Researcher: The target is 60S ribosomal protein L22 from a Nitrososphaerales archaeon: MKKAEDGLITIKMNELKDLTQNLASFLKERVGVEASVQDDKVMVSKGGRSEMTARRLKVYLKRFLYLQGLRRKYRVLVKGGEMNLVKLKEEVKVS

The starting nanobody, numbered sequentially along its chain, is: QVKLEESGGGLVQAGGSLRLSCAASGRIYLVLVMGWFRQTPGKERELVAAISFIDGSTHYADSVKGRFTISRDNAKSTVYLQMNSLKPEDTAVYYCAAGRSFDNFDYWGPGTQVTVSS

Modelled complex:
């Protein structure tokens, strides 16, 4: 029986929706995994030849944020089985 | 490697309009800012307009503010420069550029001629 590739890991870009194509490019070109874009989300196949898991994907997403200079402002969170790129709360500076 | 292809240049009368396009391909994860520079013979390239793919912030040269508008289509990794109220002084070769910040452009297109006749 062939191995089924019936699962996808969804990455919600949220405030980083404008970087959806950049992330798909990173996953394809730097990590070597298939990634597709639908609206504000990036979809990655679980398992298969690449053996992509949520844990491994989280590591790569942190690298992506670092490469884009965004690691201090954004985090990778898992919510309801989906990966989320979320903005950290900003402290308000009073001048 | 990032490849940039410009289009939309040409000849136009003073007061007229042109729209330039630039599409990025290849390792576009390296592209955080795109924009245009322009150059006339004997002068250095100057920044005309640029836009951030991260937050949509823009930069314009003082000489084009109010006349030129840069915009982006992130799904196509493409930026557009709408050039209105063109003047003969806008005549130049326009180069698409891409990079990591507004002061760090690593990738350049071949350029497109814009000629504004009086």
């Amino acid at each position: 029986m062939k191995k089924a590739e019936d699962g996808l890991i969804t990455i919600k870009m949220n405030e980083l929706k404008d970087l959806t194509q950049n992330l798909a490019s990173f996953l394809k070109e730097r990590v070597g995994v298939e990634a597709s874009v639908q609206d504000d989300k990036v979809m990655v196949s679980k398992g298969g030849r690449s053996e992509m898991t949520a844990r491994r994907l989280k590591v790569y997403l942190k690298r992506f944020l670092y490469l884009q200079g965004l690691r201090r402002k954004y985090r990778v969170l898992v919510k309801g089985g989906e990966m989320n790129l979320v903005k950290l709360k900003e402290e308000v500076k009073v001048s | 490697q990032v490849k940039l292809e410009e289009s939309g240049g040409g000849l136009v009368q003073a007061g007229g309009s042109l729209r330039l396009s630039c599409a990025a391909s290849g390792r576009i994860y390296l592209v955080l800012v795109m924009g245009w520079f322009r150059q006339t013979p004997g002068k250095e390239r100057e920044l005309v307009a640029a836009i951030s793919f991260i937050d949509g912030s823009t930069h314009y040269a003082d000489s084009v503010k109010g006349r030129f508008t840069i915009s982006r289509d992130n799904a196509k990794s493409t930026v557009y420069l709408q050039m209105n109220s063109l003047k003969p002084e806008d005549t130049a070769v326009y180069y698409c550029a891409a990079g990591r910040s507004f002061d760090n452009f690593d990738y350049w297109g071949p350029g497109t001629q814009v000629t504004v006749s009086s």

Modeller: Every structure and binding outcome here comes from computation, not measurement.

Researcher: What does Y29H, in the binder's CDR1, do?

Modeller: Predicted affinity is far lower. The tyrosine lies against the target's N22, S25, F26, E29 and L67, and makes backbone hydrogen bonds to S25 and Q68. With histidine, no reliable binding arrangement emerges. Its smaller, more polar ring may be unable to cover that partly hydrophobic surface.

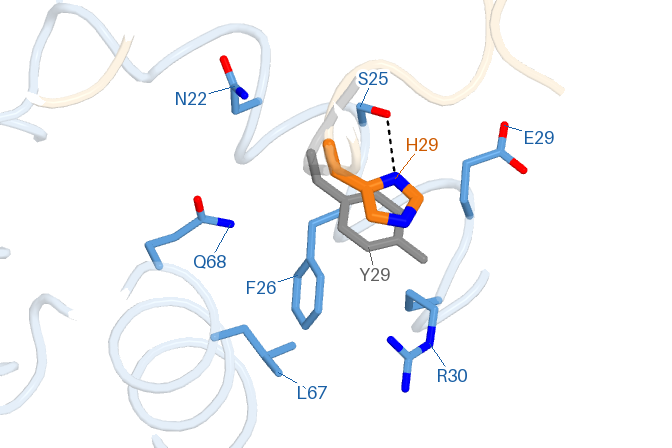
Y29H near target N22, S25, F26, E29, R30, L67 and Q68, with the old side chain gray, the new one orange and target residues blue. These views use one predicted model apiece and draw its polar contacts as dashes; the text counts only contacts that most of the models share.

Researcher: And L32T, further along the same loop?

Modeller: It ranks lower than the template, which is still the starting design. Leucine rests against the target's Q68, whereas threonine only grazes it, probably because it is too short. The binder's Y29 also loses contact with target N22, although I28 gains it.

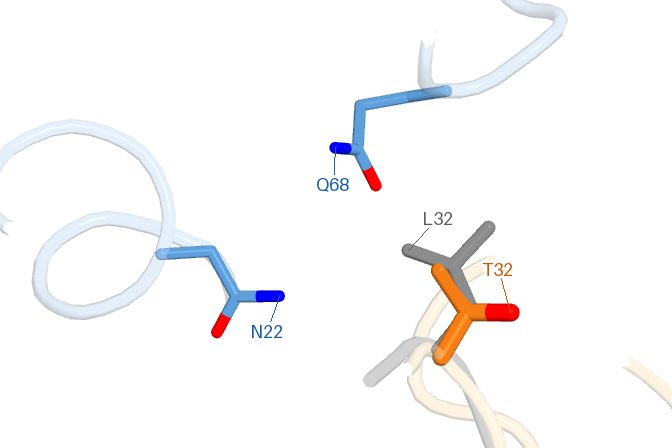
L32T with target N22 and Q68.

Researcher: Suppose we combine Y29L with I54F in CDR2 and R100W in CDR3.

Modeller: That mutant ranks much lower, and its placement on the target is uncertain. It replaces the broadly contacting tyrosine, an isoleucine touching target L19 and L70, and an arginine at the fringe of target L67. Losing the tyrosine is a plausible cause, but the mutations cannot be judged separately.

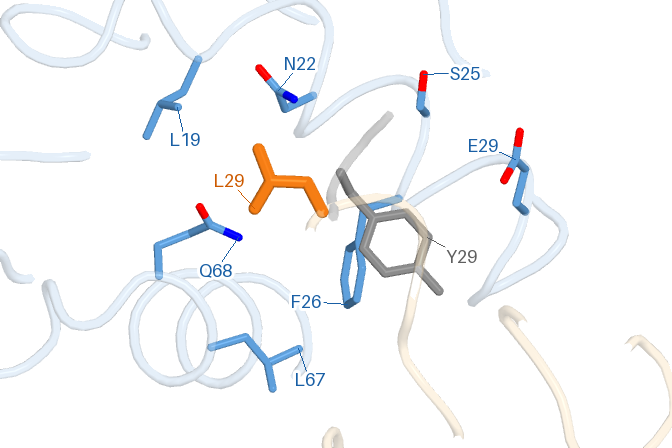
Y29L with target L19, N22, S25, F26, E29, L67 and Q68.

Researcher: How about I28Q, Y29Q and R100Y together?

Modeller: Predicted affinity is again much lower, with no dependable model of the complex. In the template, I28 sits against target Q21 and S25, with backbone hydrogen bonds to N22 and S25. Putting flexible, polar glutamines there and at Y29 may remove too much hydrophobic surface, though R100Y could contribute too.

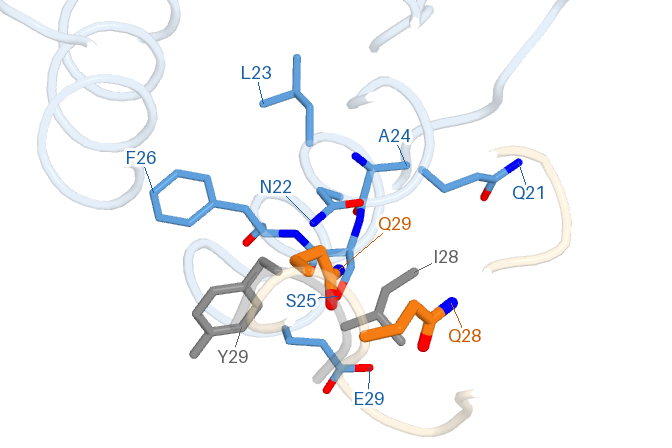
Y29Q and I28Q overlaid on the template's pose, with target Q21, N22, L23, A24, S25, F26 and E29.

Researcher: What happens with I28M, L32I and I54Q?

Modeller: The combination ranks lower. The binder's M28 keeps its backbone hydrogen bonds but loses the packing against target Q21 and S25, while Y29 trades its N22 contact and S25 bond for contact with target R30. I32 still meets target Q68, and Q54 stays beside target L19 and L70 while adding hydrogen bonds to Q68. Extra hydrogen bonds evidently don't guarantee a higher rank.

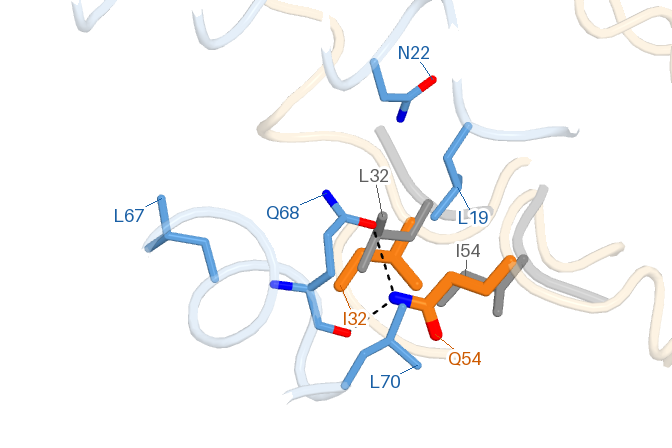
I54Q and L32I with target L19, N22, L67, Q68 and L70.

Researcher: What about L32Y alone?

Modeller: Predicted affinity is far lower, and the binder has no convincing placement. With no new contacts to inspect, I can only infer that a bulky, rigid ring fits poorly where leucine meets the target's Q68.

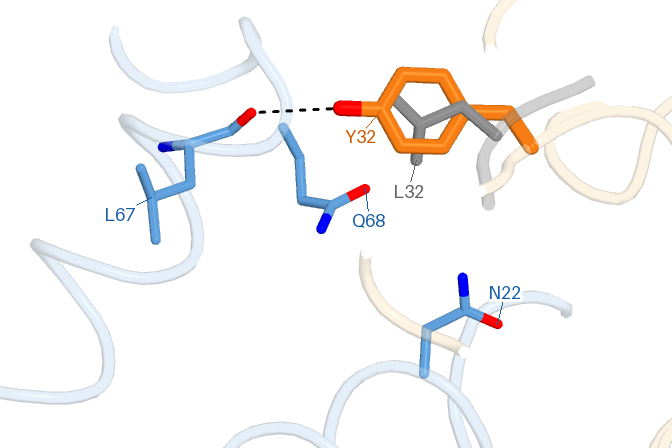
L32Y with target N22, L67 and Q68.

Researcher: How does F53Y, in CDR2, compare?

Modeller: It ranks about level, so the template stays. Either ring only skims target D18, L19 and N22, which may be why the added hydroxyl matters little. Elsewhere, the binder's A75 and R100 gain hydrogen bonds to target Q21 and Q68 respectively, and N74 loses its bond to the target's D18 backbone.

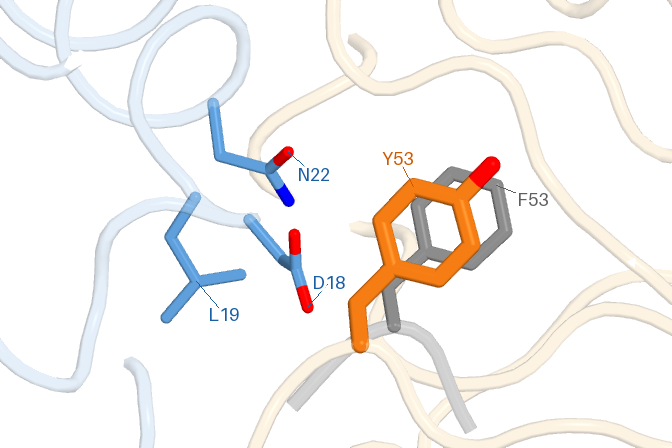
F53Y with target D18, L19 and N22.

Researcher: And its neighbour, with I54N?

Modeller: This one ranks lower. Isoleucine touches both L19 and L70 of the target, while asparagine keeps only L70. A polar amide is probably a poor partner for those leucines, since burying it sheds water without offering a replacement hydrogen bond.

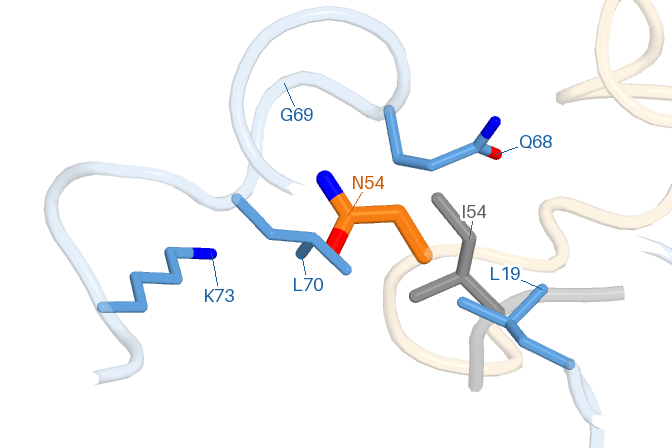
I54N with target L19, Q68, G69, L70 and K73.

Researcher: What comes of G26H, L32R and I54V together?

Modeller: Predicted affinity is higher, and this mutant becomes the template. The binder's R32 keeps the contact with target Q68 and adds a hydrogen bond to the L67 backbone. V54 touches target L70 alone, as asparagine does, but is nonpolar. H26, like the glycine, stays peripheral near target E29. Nearby, the binder's R27 gains a backbone hydrogen bond to target E29, I28 picks up N22, and Y29 exchanges N22 for R30. No single mutation can claim the gain.

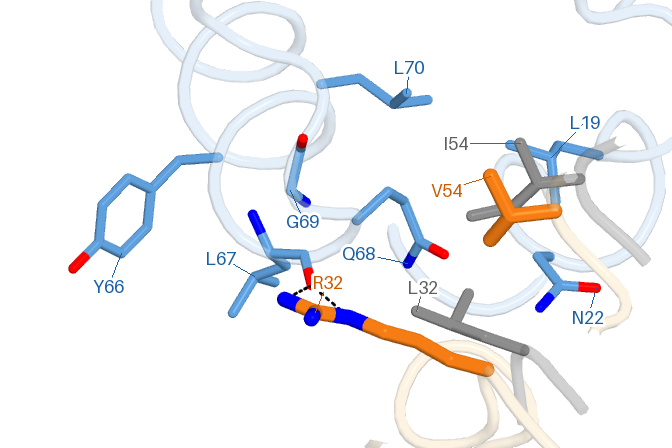
I54V and L32R with target L19, N22, Y66, L67, Q68, G69 and L70.

Researcher: On that template, what does I28M do by itself?

Modeller: It ranks far lower. Methionine preserves the backbone hydrogen bonds and touches target N22, but gives up isoleucine's packing against Q21 and S25. The binder's Y29 also loses its backbone bond to target S25. A compact, branched side chain may seat the loop better on this helix, though these modest changes don't fully explain so large a drop.

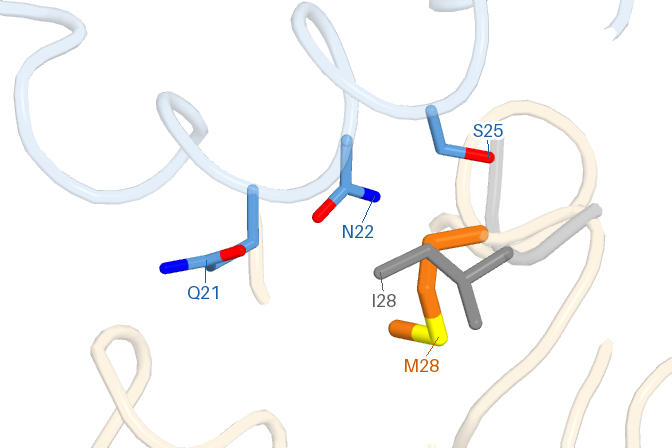
I28M with target Q21, N22 and S25.

Researcher: What if we restore the leucine with R32L?

Modeller: Predicted affinity is essentially unchanged, and the template keeps R32. Leucine still lies against target Q68. The hydrogen bond to the target's L67 backbone now comes from the binder's R100, and V54 loses target L70. So the arginine isn't needed to hold the gain of the triple mutant. Both side chains seem to offer enough aliphatic length to reach Q68.

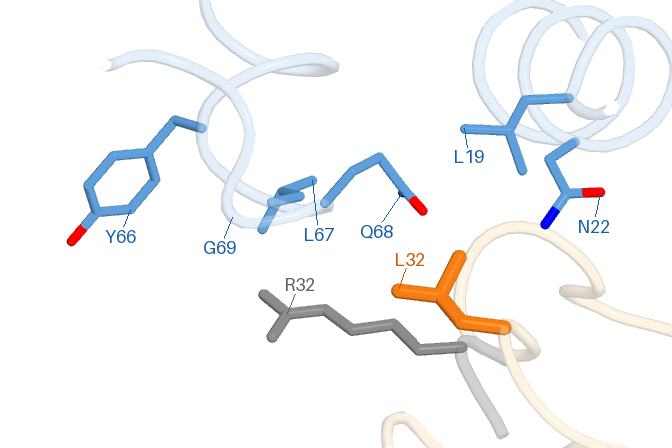
R32L with target L19, N22, Y66, L67, Q68 and G69.

Researcher: And R27K, in CDR1?

Modeller: The two rank about equally, so R27 stays. Lysine makes the same backbone hydrogen bond to the target's E29. That bond needs no particular side chain, and the positive charge is conserved, which probably explains the tolerance.

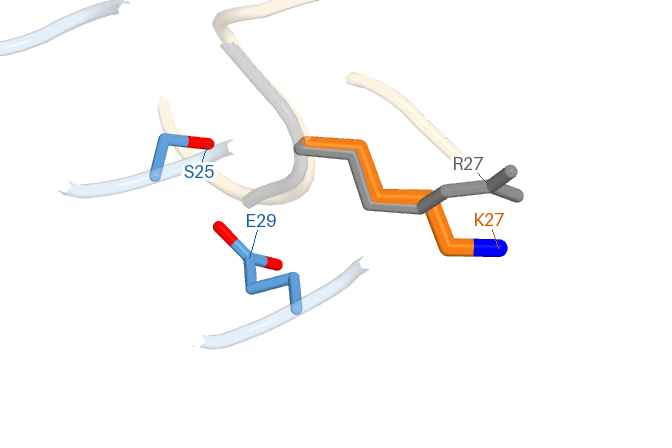
R27K with target S25 and E29.

Researcher: How does Y29R fare?

Modeller: Predicted affinity is far lower, and no trustworthy complex forms in the prediction. The template's tyrosine lies against target S25, F26 and R30, with backbone hydrogen bonds to S25 and Q68. Arginine has length but no aromatic ring, and would bring a positive charge near target R30. As with histidine, the likely problem is losing tyrosine's broad, fairly nonpolar face.

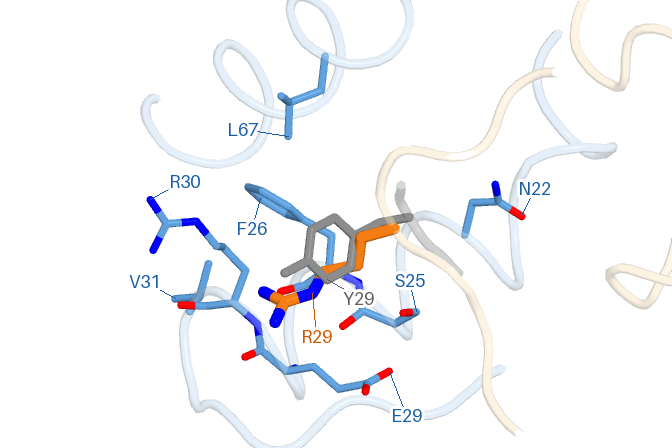
Y29R overlaid on the template's pose, with target N22, S25, F26, E29, R30, V31 and L67.

Researcher: What about S52R, in CDR2?

Modeller: It ranks higher and becomes the template. Neither serine nor arginine touches the target consistently, so direct contacts don't explain this. The binder's F53 now settles against target L19 and N22, and V31 gains a backbone hydrogen bond to target Q68. Meanwhile, framework residues R72 and N74 lose a salt bridge and a hydrogen bond, respectively, to target D18. The mutation may act by shifting the loops.

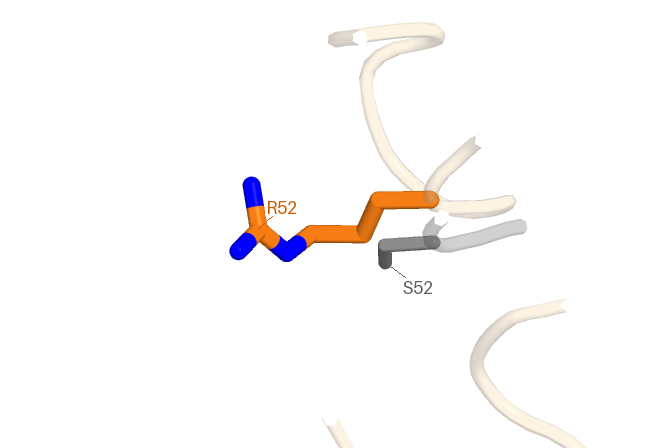
S52R, with no target residue close enough to be drawn.

Researcher: With R52 in place, what does F53S do?

Modeller: Predicted affinity is higher, so S53 joins the template. Serine gives up the ring's packing against target L19 and N22, and only brushes D18 and L19. However, the binder's Y29 now reaches target F64, though it loses its backbone bond to S25. R72 swaps hydrogen bonds to target N22 and the D18 backbone for a restored salt bridge with D18. Removing the ring may let the rest of the interface settle better.

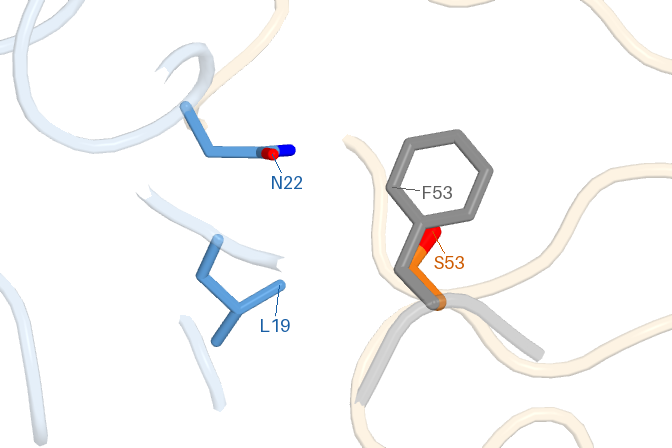
F53S with target L19 and N22.

Researcher: And S53I at that same position?

Modeller: It ranks much the same, so serine stays. Isoleucine makes firmer contact with the target's L19, without any clear predicted benefit. That suggests avoiding the bulky ring matters more here than being polar or touching L19.

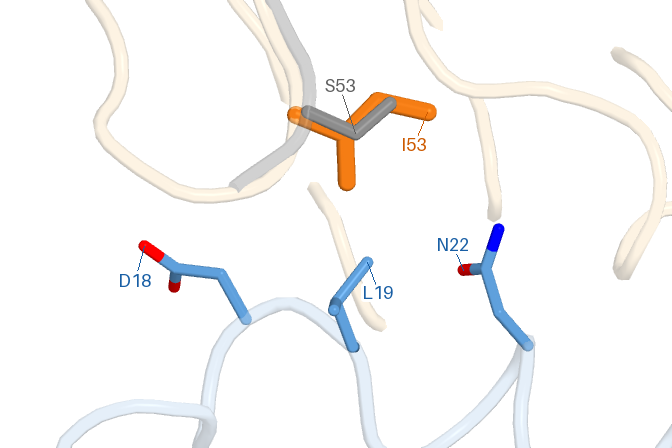
S53I with target D18, L19 and N22.

Researcher: Which design is best overall?

Modeller: The one carrying G26H, L32R, S52R, F53S and I54V. It ranks far higher than the start, and its interface is predicted with confidence: QVKLEESGGGLVQAGGSLRLSCAASHRIYLVRVMGWFRQTPGKERELVAAIRSVDGSTHYADSVKGRFTISRDNAKSTVYLQMNSLKPEDTAVYYCAAGRSFDNFDYWGPGTQVTVSS

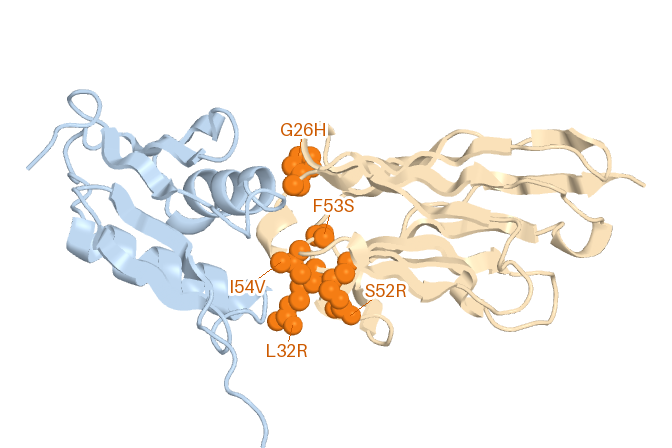
The whole final complex, with the target pale blue, the binder pale orange and side chains that differ from the start as orange spheres.

Researcher: So what does this target want from a binder?

Modeller: The predictions favor an interface centred on CDR1. Keep the binder's Y29, whose ring lies among target S25, F26, R30, F64 and L67; every mutant replacing it ranks far lower. Keep the branched I28 against target Q21, N22 and S25. Backbone hydrogen bonds from binder positions 27, 28, 29 and 31 fasten this loop to target E29, N22, S25 and Q68, and position 27 accepts arginine or lysine. Position 32 suits arginine or leucine against target Q68.

In CDR2, the predictions favor an aliphatic residue at 54, such as valine, facing target L19 and L70. They also favor arginine at 52, apparently indirectly, and alongside it serine or isoleucine at 53. Framework R72 and N74 supply a salt bridge and a hydrogen bond to target D18, though neither is tested by mutation.

Avoid replacing Y29, and avoid methionine at 28, threonine or tyrosine at 32, asparagine at 54, and phenylalanine at 53 once R52 is present.